Side-chain swaps in an antibody Fv against a Caudoviricetes virion structural protein

Target sequence: MAITIPYTRLASFKNLDKNLRWGQAFHSHMELHKITNPEDKEWCDKLWNADDRTAADLLASVVDYNN

Starting Fv: VH: QVQLQESGPGLVKPSETLSLTCTVSGGSISTKKEAWGWIRQPPGKGLEWIGSIYYNRQTNYNPSLKSRVTISVDTSKNQFSLKMNSMTAADTAVYYCARIKLMFTIDGNLRLLIYLDYWGQGTLVTVSS VL: QSALTQPPSVSGAPGQRVAISCTGSSALIGEDAAAHWYQQLPRTAPKLLIYGNSNRPSGVPDRFSGSQSGTSASLVITGLQPEDEADYFCQSLDINTNLPVFGTGTKVTVL

The target is a virion structural protein from an unclassified Caudoviricetes phage, possibly just one domain of it. All structures and outcomes here come from computation, with no experiment behind them. Numbering runs sequentially along each chain rather than by an antibody scheme.

The site includes a largely nonpolar helical face (target Y7, L10, A11, W22, A55, A56, L59 and A60), with D52 at its edge. Beside it lie the target's F13 to N15 loop and its C-terminal tail, including V63 to N66. In the starting design, CDR-H3 covers the helical face, CDR-H2 runs along the tail, and the light chain reaches target Y7, K14 and Y65.

Trial 1. Heavy-chain N109Q + I114M. Both sit in CDR-H3, where N109 only grazes target K14 and I114 has no lasting contact. Should the binder carry this pair, its predicted affinity rises, and it becomes the running best. Q109 lies against target K14 and N15 and hydrogen-bonds to the N15 backbone, while M114 stays out of contact. Heavy-chain N60 picks up target N67, and heavy-chain F104 and L112 let go of target Y65. Glutamine's extra reach may be the reason, but this trial cannot separate the swaps.

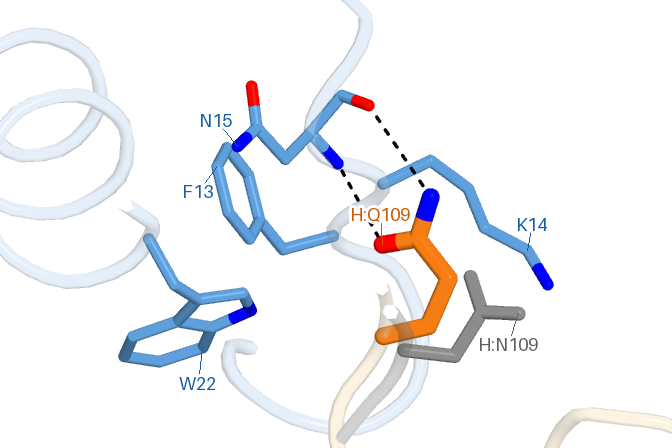
Heavy-chain N109Q near target F13, K14, N15 and W22, with the old side chain gray, the new one orange and target residues blue. The close-ups each come from a single predicted structure, whose polar contacts are dashed; some don't hold up in repeat predictions, and the text doesn't count them.

Trial 2. Heavy-chain G108F + light-chain L93G. G108, in CDR-H3, brushes target N15 and W22, and L93, in CDR-L3, brushes target Y7. Introducing these swaps lowers the computed affinity. F108 meets target K14 and bonds backbone to backbone with N15, while G93 has no steady contact. Heavy-chain Q109 trades its bond to target N15 for one to A11, and heavy-chain F104 loses target L10 and A56. Replacing glycine may distort the loop, though the light-chain swap could also contribute.

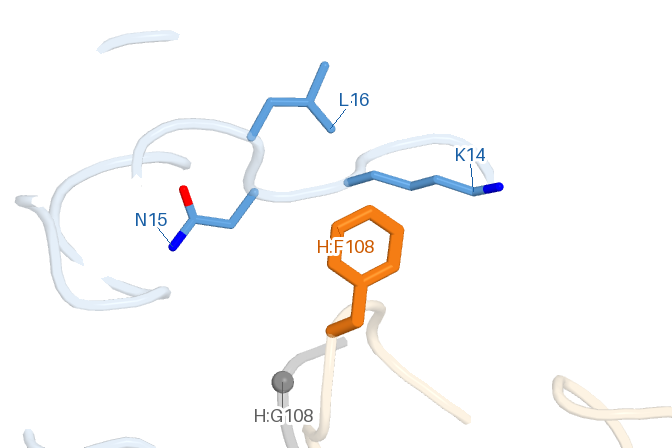
Heavy-chain G108F with target K14, N15 and L16.

Trial 3. Heavy-chain Q58L. This CDR-H2 glutamine rests against target D64 and N66 and hydrogen-bonds to D64 and the Y65 backbone. The variant is predicted to associate less readily than the running best. L58 keeps only the N66 contact, and heavy-chain Y55 and N60 lose their bonds to target A60 and N67. Heavy-chain F104 and L112 regain target Y65, but that apparently cannot make up for a side chain unable to hydrogen-bond to the tail.

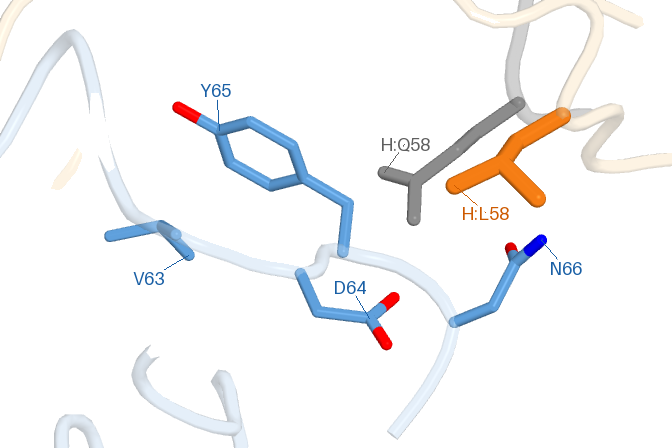
Heavy-chain Q58L with target V63, D64, Y65 and N66.

Trial 4. Heavy-chain F104R + light-chain E31S. F104, in CDR-H3, sits among target L10, A56, A60 and V63, while E31, in CDR-L1, has no stable contact. Together the swaps severely impair predicted binding. R104 just skims target A56, S31 remains out of contact, and nearby heavy-chain residues rearrange around target D57 and S61. A charged group on that nonpolar patch is the likeliest cause, although neither swap is tested alone.

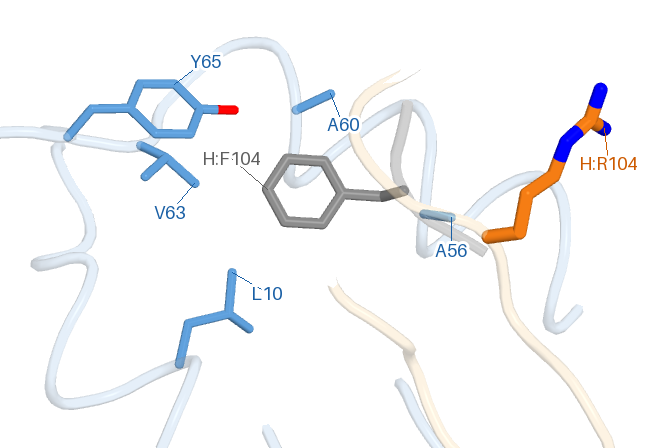
Heavy-chain F104R with target L10, A56, A60, V63 and Y65.

Trial 5. Heavy-chain Y54S + light-chain L99Y. Y54, in CDR-H2, leans on target Y65, and L99, in CDR-L3, lightly touches target N67. In this model, the pair appears to leave the binder worse at binding. Neither new residue holds a contact, and heavy-chain N60 loses target N67, though heavy-chain F104 regains target Y65. Serine is probably too small to stand in for the ring, but the two swaps are confounded.

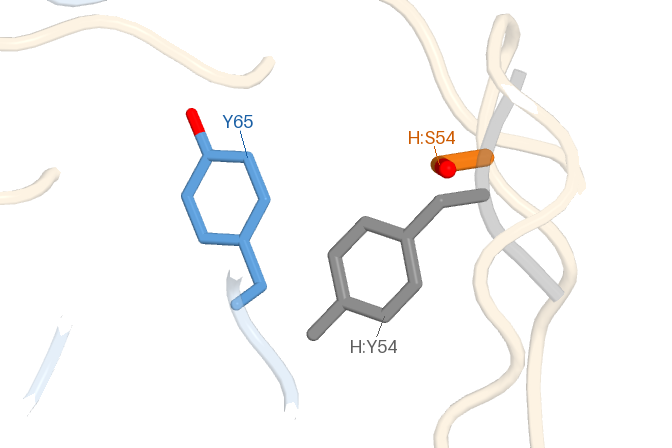
Heavy-chain Y54S with target Y65.

Trial 6. Heavy-chain Y54E. The tyrosine resting on target Y65 is now changed alone. With this swap, predicted affinity falls. E54 hardly reaches Y65, and heavy-chain K33, Y55 and Q58 lose their polar links to target D57, A60 and D64, respectively. The ring-to-ring contact likely helps seat the tail, and a carboxylate offers no comparable surface.

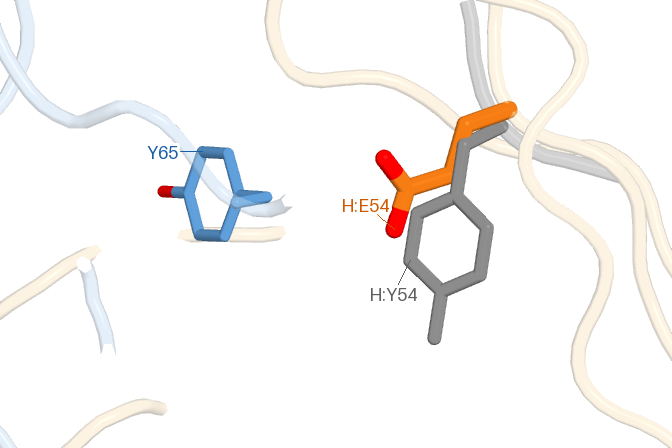
Heavy-chain Y54E with target Y65, the old binder laid onto the new pose.

Trial 7. Heavy-chain L110P. This CDR-H3 leucine nestles against target L10, W22 and L59. Introducing proline sharply decreases the computed affinity. No reliable bound structure emerges, so there are no new contacts to read. Proline has less reach, lacks a backbone NH and restricts the loop's shape, any of which could matter here.

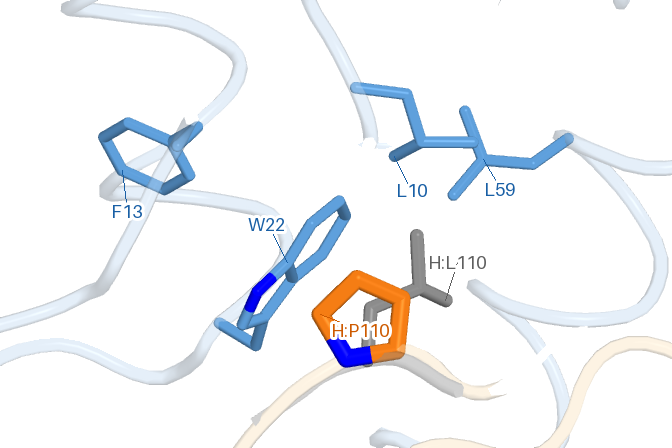
Heavy-chain L110P with target L10, F13, W22 and L59.

Trial 8. Heavy-chain I106K. I106, also in CDR-H3, fits against target W22, D52, A55 and A56. The lysine variant is predicted to associate far less readily than the running best, and it cannot be placed on the target with confidence. Target D52 might look like a partner for lysine, but the rest of this spot is nonpolar and probably suits isoleucine's compact shape.

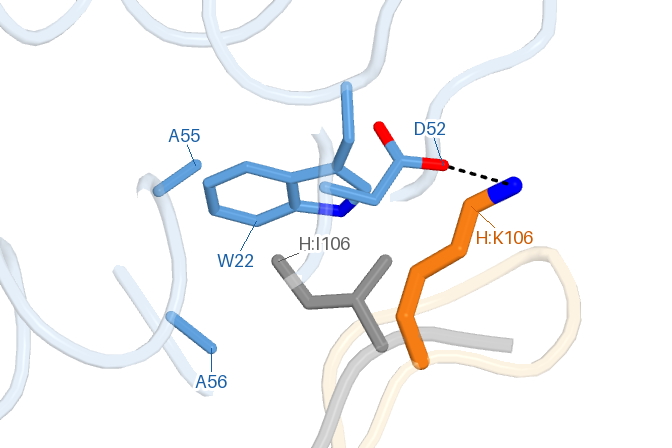
Heavy-chain I106K with target W22, D52, A55 and A56.

Trial 9. Heavy-chain Y54P. The old residue is again the partner of target Y65. When introduced into this binder, proline impairs predicted binding. The binder shifts, leaving P54 just grazing target N66. The polar links lost with Y54E go here too, while heavy-chain Y55 finds target Y7, heavy-chain L102 bonds to target Y65, and heavy-chain D107 comes near the similarly charged target D52. The missing ring is the likely thread through the position 54 swaps.

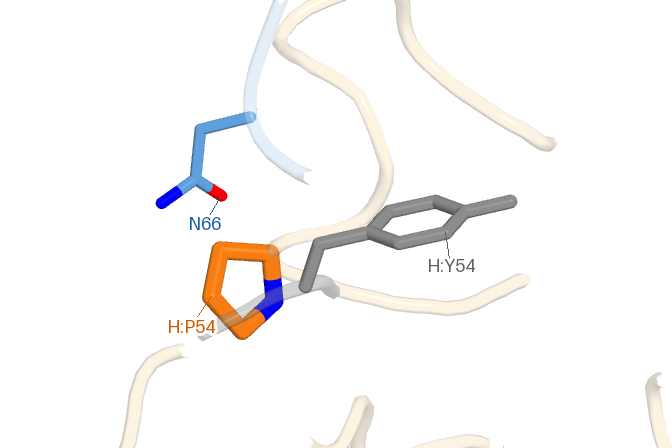
Heavy-chain Y54P with target N66, the old binder laid onto the new pose.

Trial 10. Heavy-chain I106Y. An aromatic ring replaces the isoleucine lying against target W22, D52, A55 and A56. In this model, the binder appears far worse at binding, and no dependable pose is found. Taken with lysine, this suggests that fit matters as well as charge, since tyrosine may simply be too bulky.

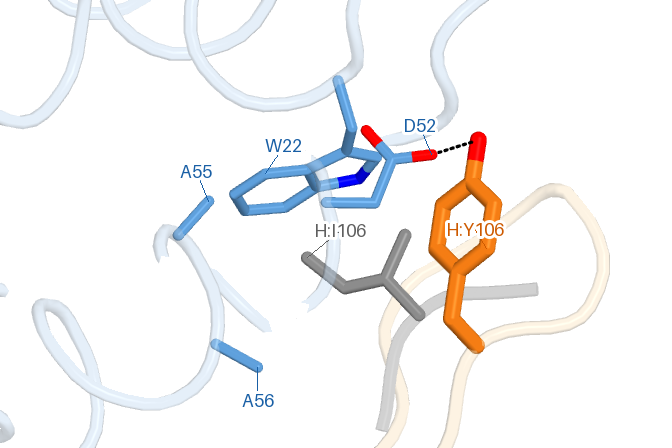
Heavy-chain I106Y with target W22, D52, A55 and A56.

Trial 11. Heavy-chain F104S + I106Y. The old side chains together span the target from L10 and W22 to A60 and V63. Should the binder carry both swaps, its expected affinity falls steeply. The complex again cannot be modelled confidently. I106Y does this alone, so all we learn about F104S is that it offers no rescue.

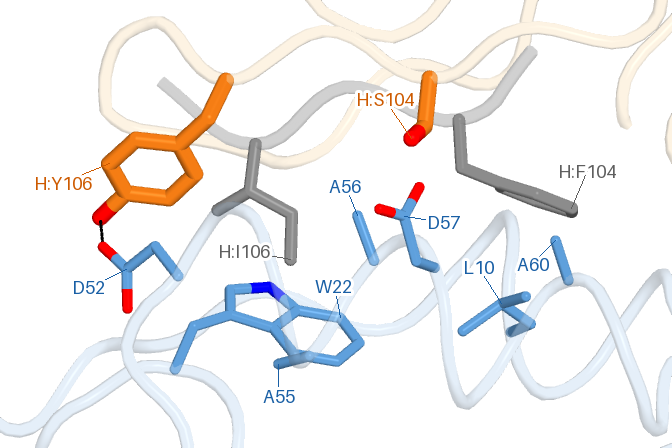
Heavy-chain F104S + I106Y with target L10, W22, D52, A55, A56, D57 and A60.

Trial 12. Heavy-chain I106P. Proline takes the isoleucine's place beside target W22, D52, A55 and A56. Introducing it greatly decreases predicted affinity, with no trustworthy pose to inspect. Being nonpolar is apparently not enough. Charged, bulky and backbone-constraining replacements all do badly here, which points to a need for isoleucine's particular shape.

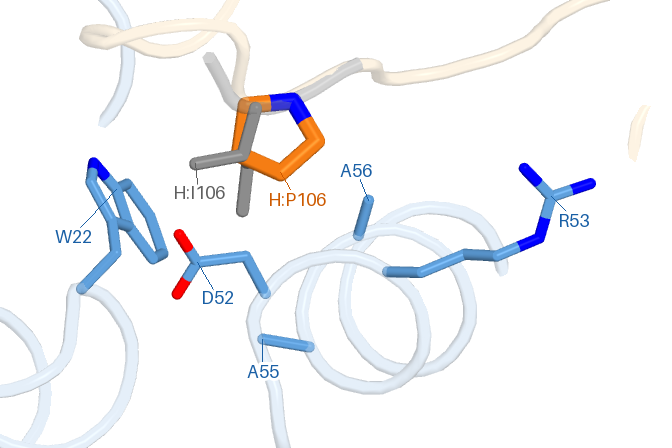
Heavy-chain I106P with target W22, D52, R53, A55 and A56.

Trial 13. Heavy-chain G108D. The glycine that skims target N15 and W22 is changed on its own. This variant is expected to associate less readily than the running best. Yet D108 gains a backbone-to-backbone bond with target N15 and a salt bridge to K18, so the contacts do not explain the result. As with G108F, the loop may need a conformation that glycine adopts most easily.

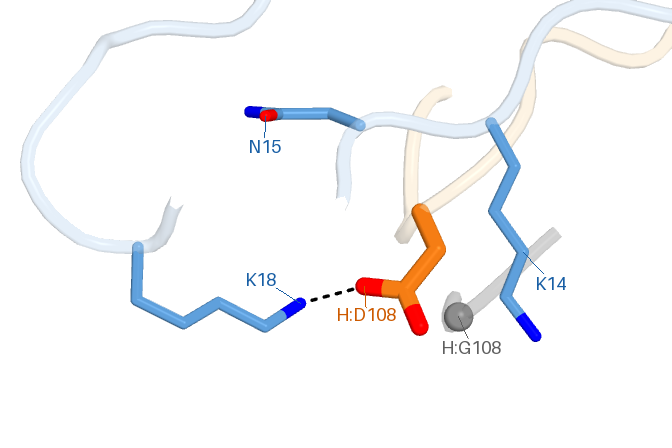
Heavy-chain G108D with target K14, N15 and K18, the old binder laid onto the new pose.

Trial 14. Heavy-chain L112I. This CDR-H3 leucine rests on target Y7. The swap improves predicted binding and joins the running best. I112 touches both Y7 and A11 of the target, and heavy-chain G108 and light-chain I95 gain backbone hydrogen bonds to target D52 and Y7, respectively. Heavy-chain K33 loses its salt bridge to target D57, and heavy-chain L110 loses target L59. Branching nearer the backbone may fit this helix more snugly and steady the loop.

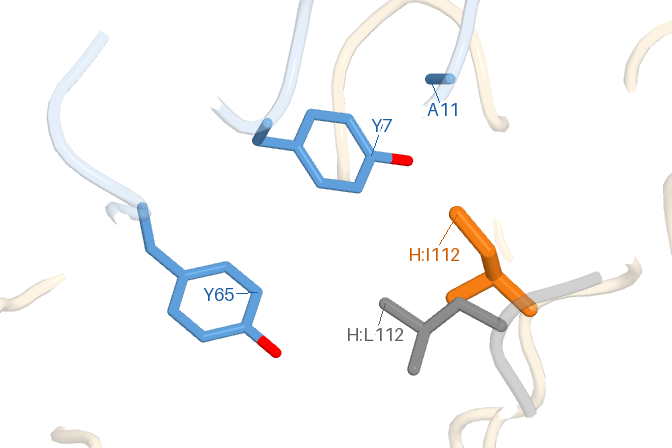
Heavy-chain L112I with target Y7, A11 and Y65.

Trial 15. Light-chain D32G. This CDR-L1 aspartate forms a salt bridge with target K14. In this model, glycine leaves the binder about as good at binding as before, and the running best keeps D32. G32 makes no lasting contact. The bridge seems to be worth little, as is common where water competes for the charges.

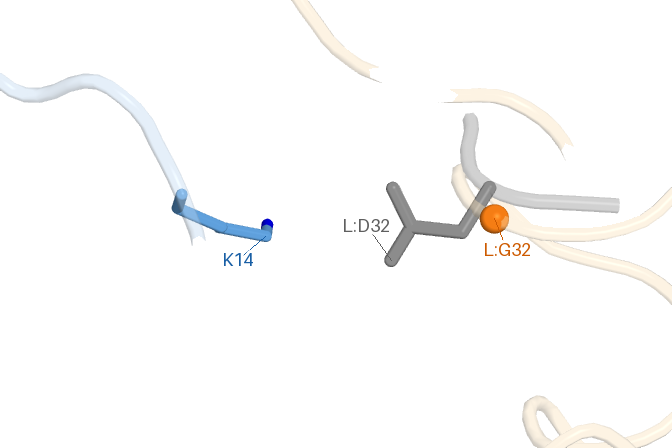
Light-chain D32G with target K14.

Trial 16. Heavy-chain Q109N. Q109 lies against target K14 and N15 and bonds to the N15 backbone. Should the binder revert to asparagine, its predicted affinity falls. N109 holds no contact, and heavy-chain G108 loses its bond to target D52. Since heavy-chain M114 stays in place, this isolates a benefit from glutamine, probably because its extra methylene brings the amide within reach.

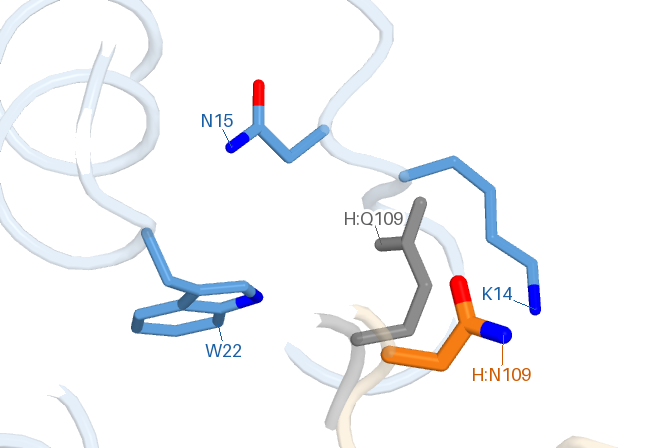
Heavy-chain Q109N with target K14, N15 and W22.

Trial 17. Light-chain D32M. The salt-bridge partner of target K14 is replaced with a long, nonpolar side chain. Introducing it increases the computed affinity, and the swap enters the running best. M32 settles against target A11, while heavy-chain Q109 stops touching target K14. Removing the charge with glycine changes little, so the gain likely comes from covering A11.

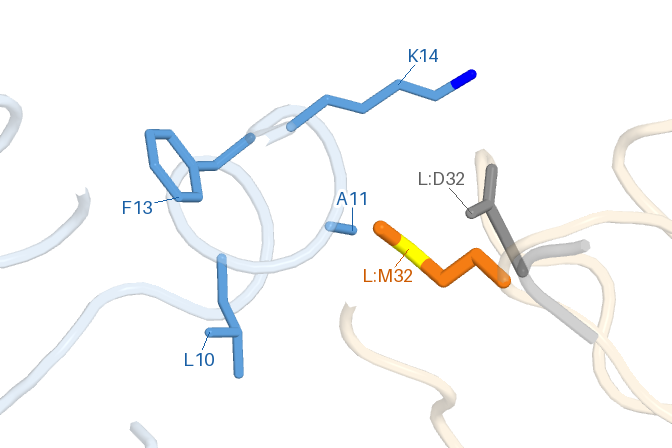
Light-chain D32M with target L10, A11, F13 and K14.

Trial 18. Heavy-chain Y54E. Y54 still leans on target Y65, now in a design carrying heavy-chain I112 and light-chain M32. The variant is predicted to associate less readily than the running best. E54 scarcely meets Y65, and heavy-chain Q58 loses its bond to target D64, although heavy-chain F104 regains target Y65. The tail seems to need the ring in this background too.

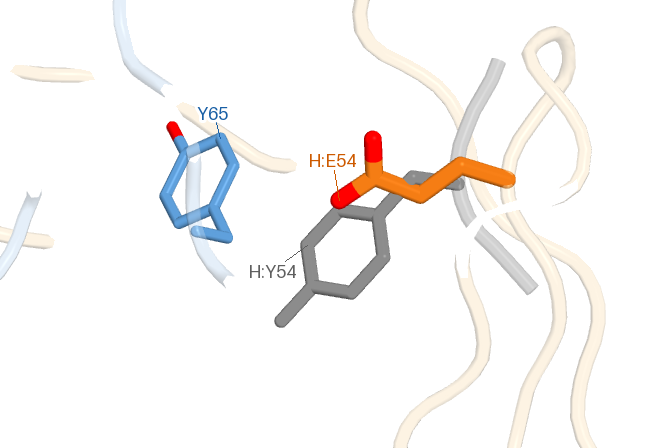
Heavy-chain Y54E with target Y65.

The best design overall is the one from trial 17, with heavy-chain N109Q + L112I + I114M and light-chain D32M. It is predicted to bind far better than the start, and its interface is modelled with confidence. I114M is carried along without a test of its own.

Final Fv: VH: QVQLQESGPGLVKPSETLSLTCTVSGGSISTKKEAWGWIRQPPGKGLEWIGSIYYNRQTNYNPSLKSRVTISVDTSKNQFSLKMNSMTAADTAVYYCARIKLMFTIDGQLRILMYLDYWGQGTLVTVSS VL: QSALTQPPSVSGAPGQRVAISCTGSSALIGEMAAAHWYQQLPRTAPKLLIYGNSNRPSGVPDRFSGSQSGTSASLVITGLQPEDEADYFCQSLDINTNLPVFGTGTKVTVL

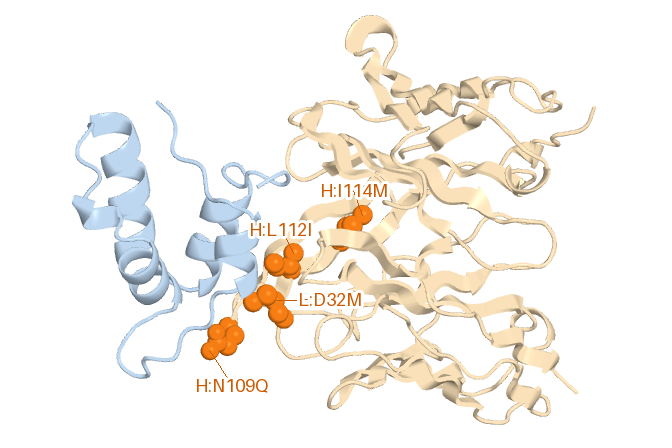
The whole final complex, with the target pale blue, the binder pale orange and side chains that differ from the start as orange spheres.

For this target, the predictions favor well-fitted nonpolar side chains across the helical face. That means heavy-chain I106 against target W22, D52, A55 and A56, heavy-chain L110 against target L10 and W22, and probably heavy-chain F104 over target L10, A56, L59, A60 and V63. Around target Y7 and A11, they prefer isoleucine at heavy-chain 112, with methionine at light-chain 32 covering A11. Target K14 still finds a salt-bridge partner in the final model, light-chain E31.

At the edges, they favor the heavy-chain Y54 ring on target Y65 and amides that reach the target's backbone: heavy-chain Q58 for Y65 (and for D64 as well), and heavy-chain Q109 for N15. Glycine is the preferred residue among those tried at heavy-chain 108.

They argue against charge or extra bulk at heavy-chain 106, proline at heavy-chain 54, 106 or 110, and, less cleanly, arginine at heavy-chain 104. They also give little reason to chase salt bridges with target K14 or K18, since close packing and well-placed hydrogen bonds appear to count for more here.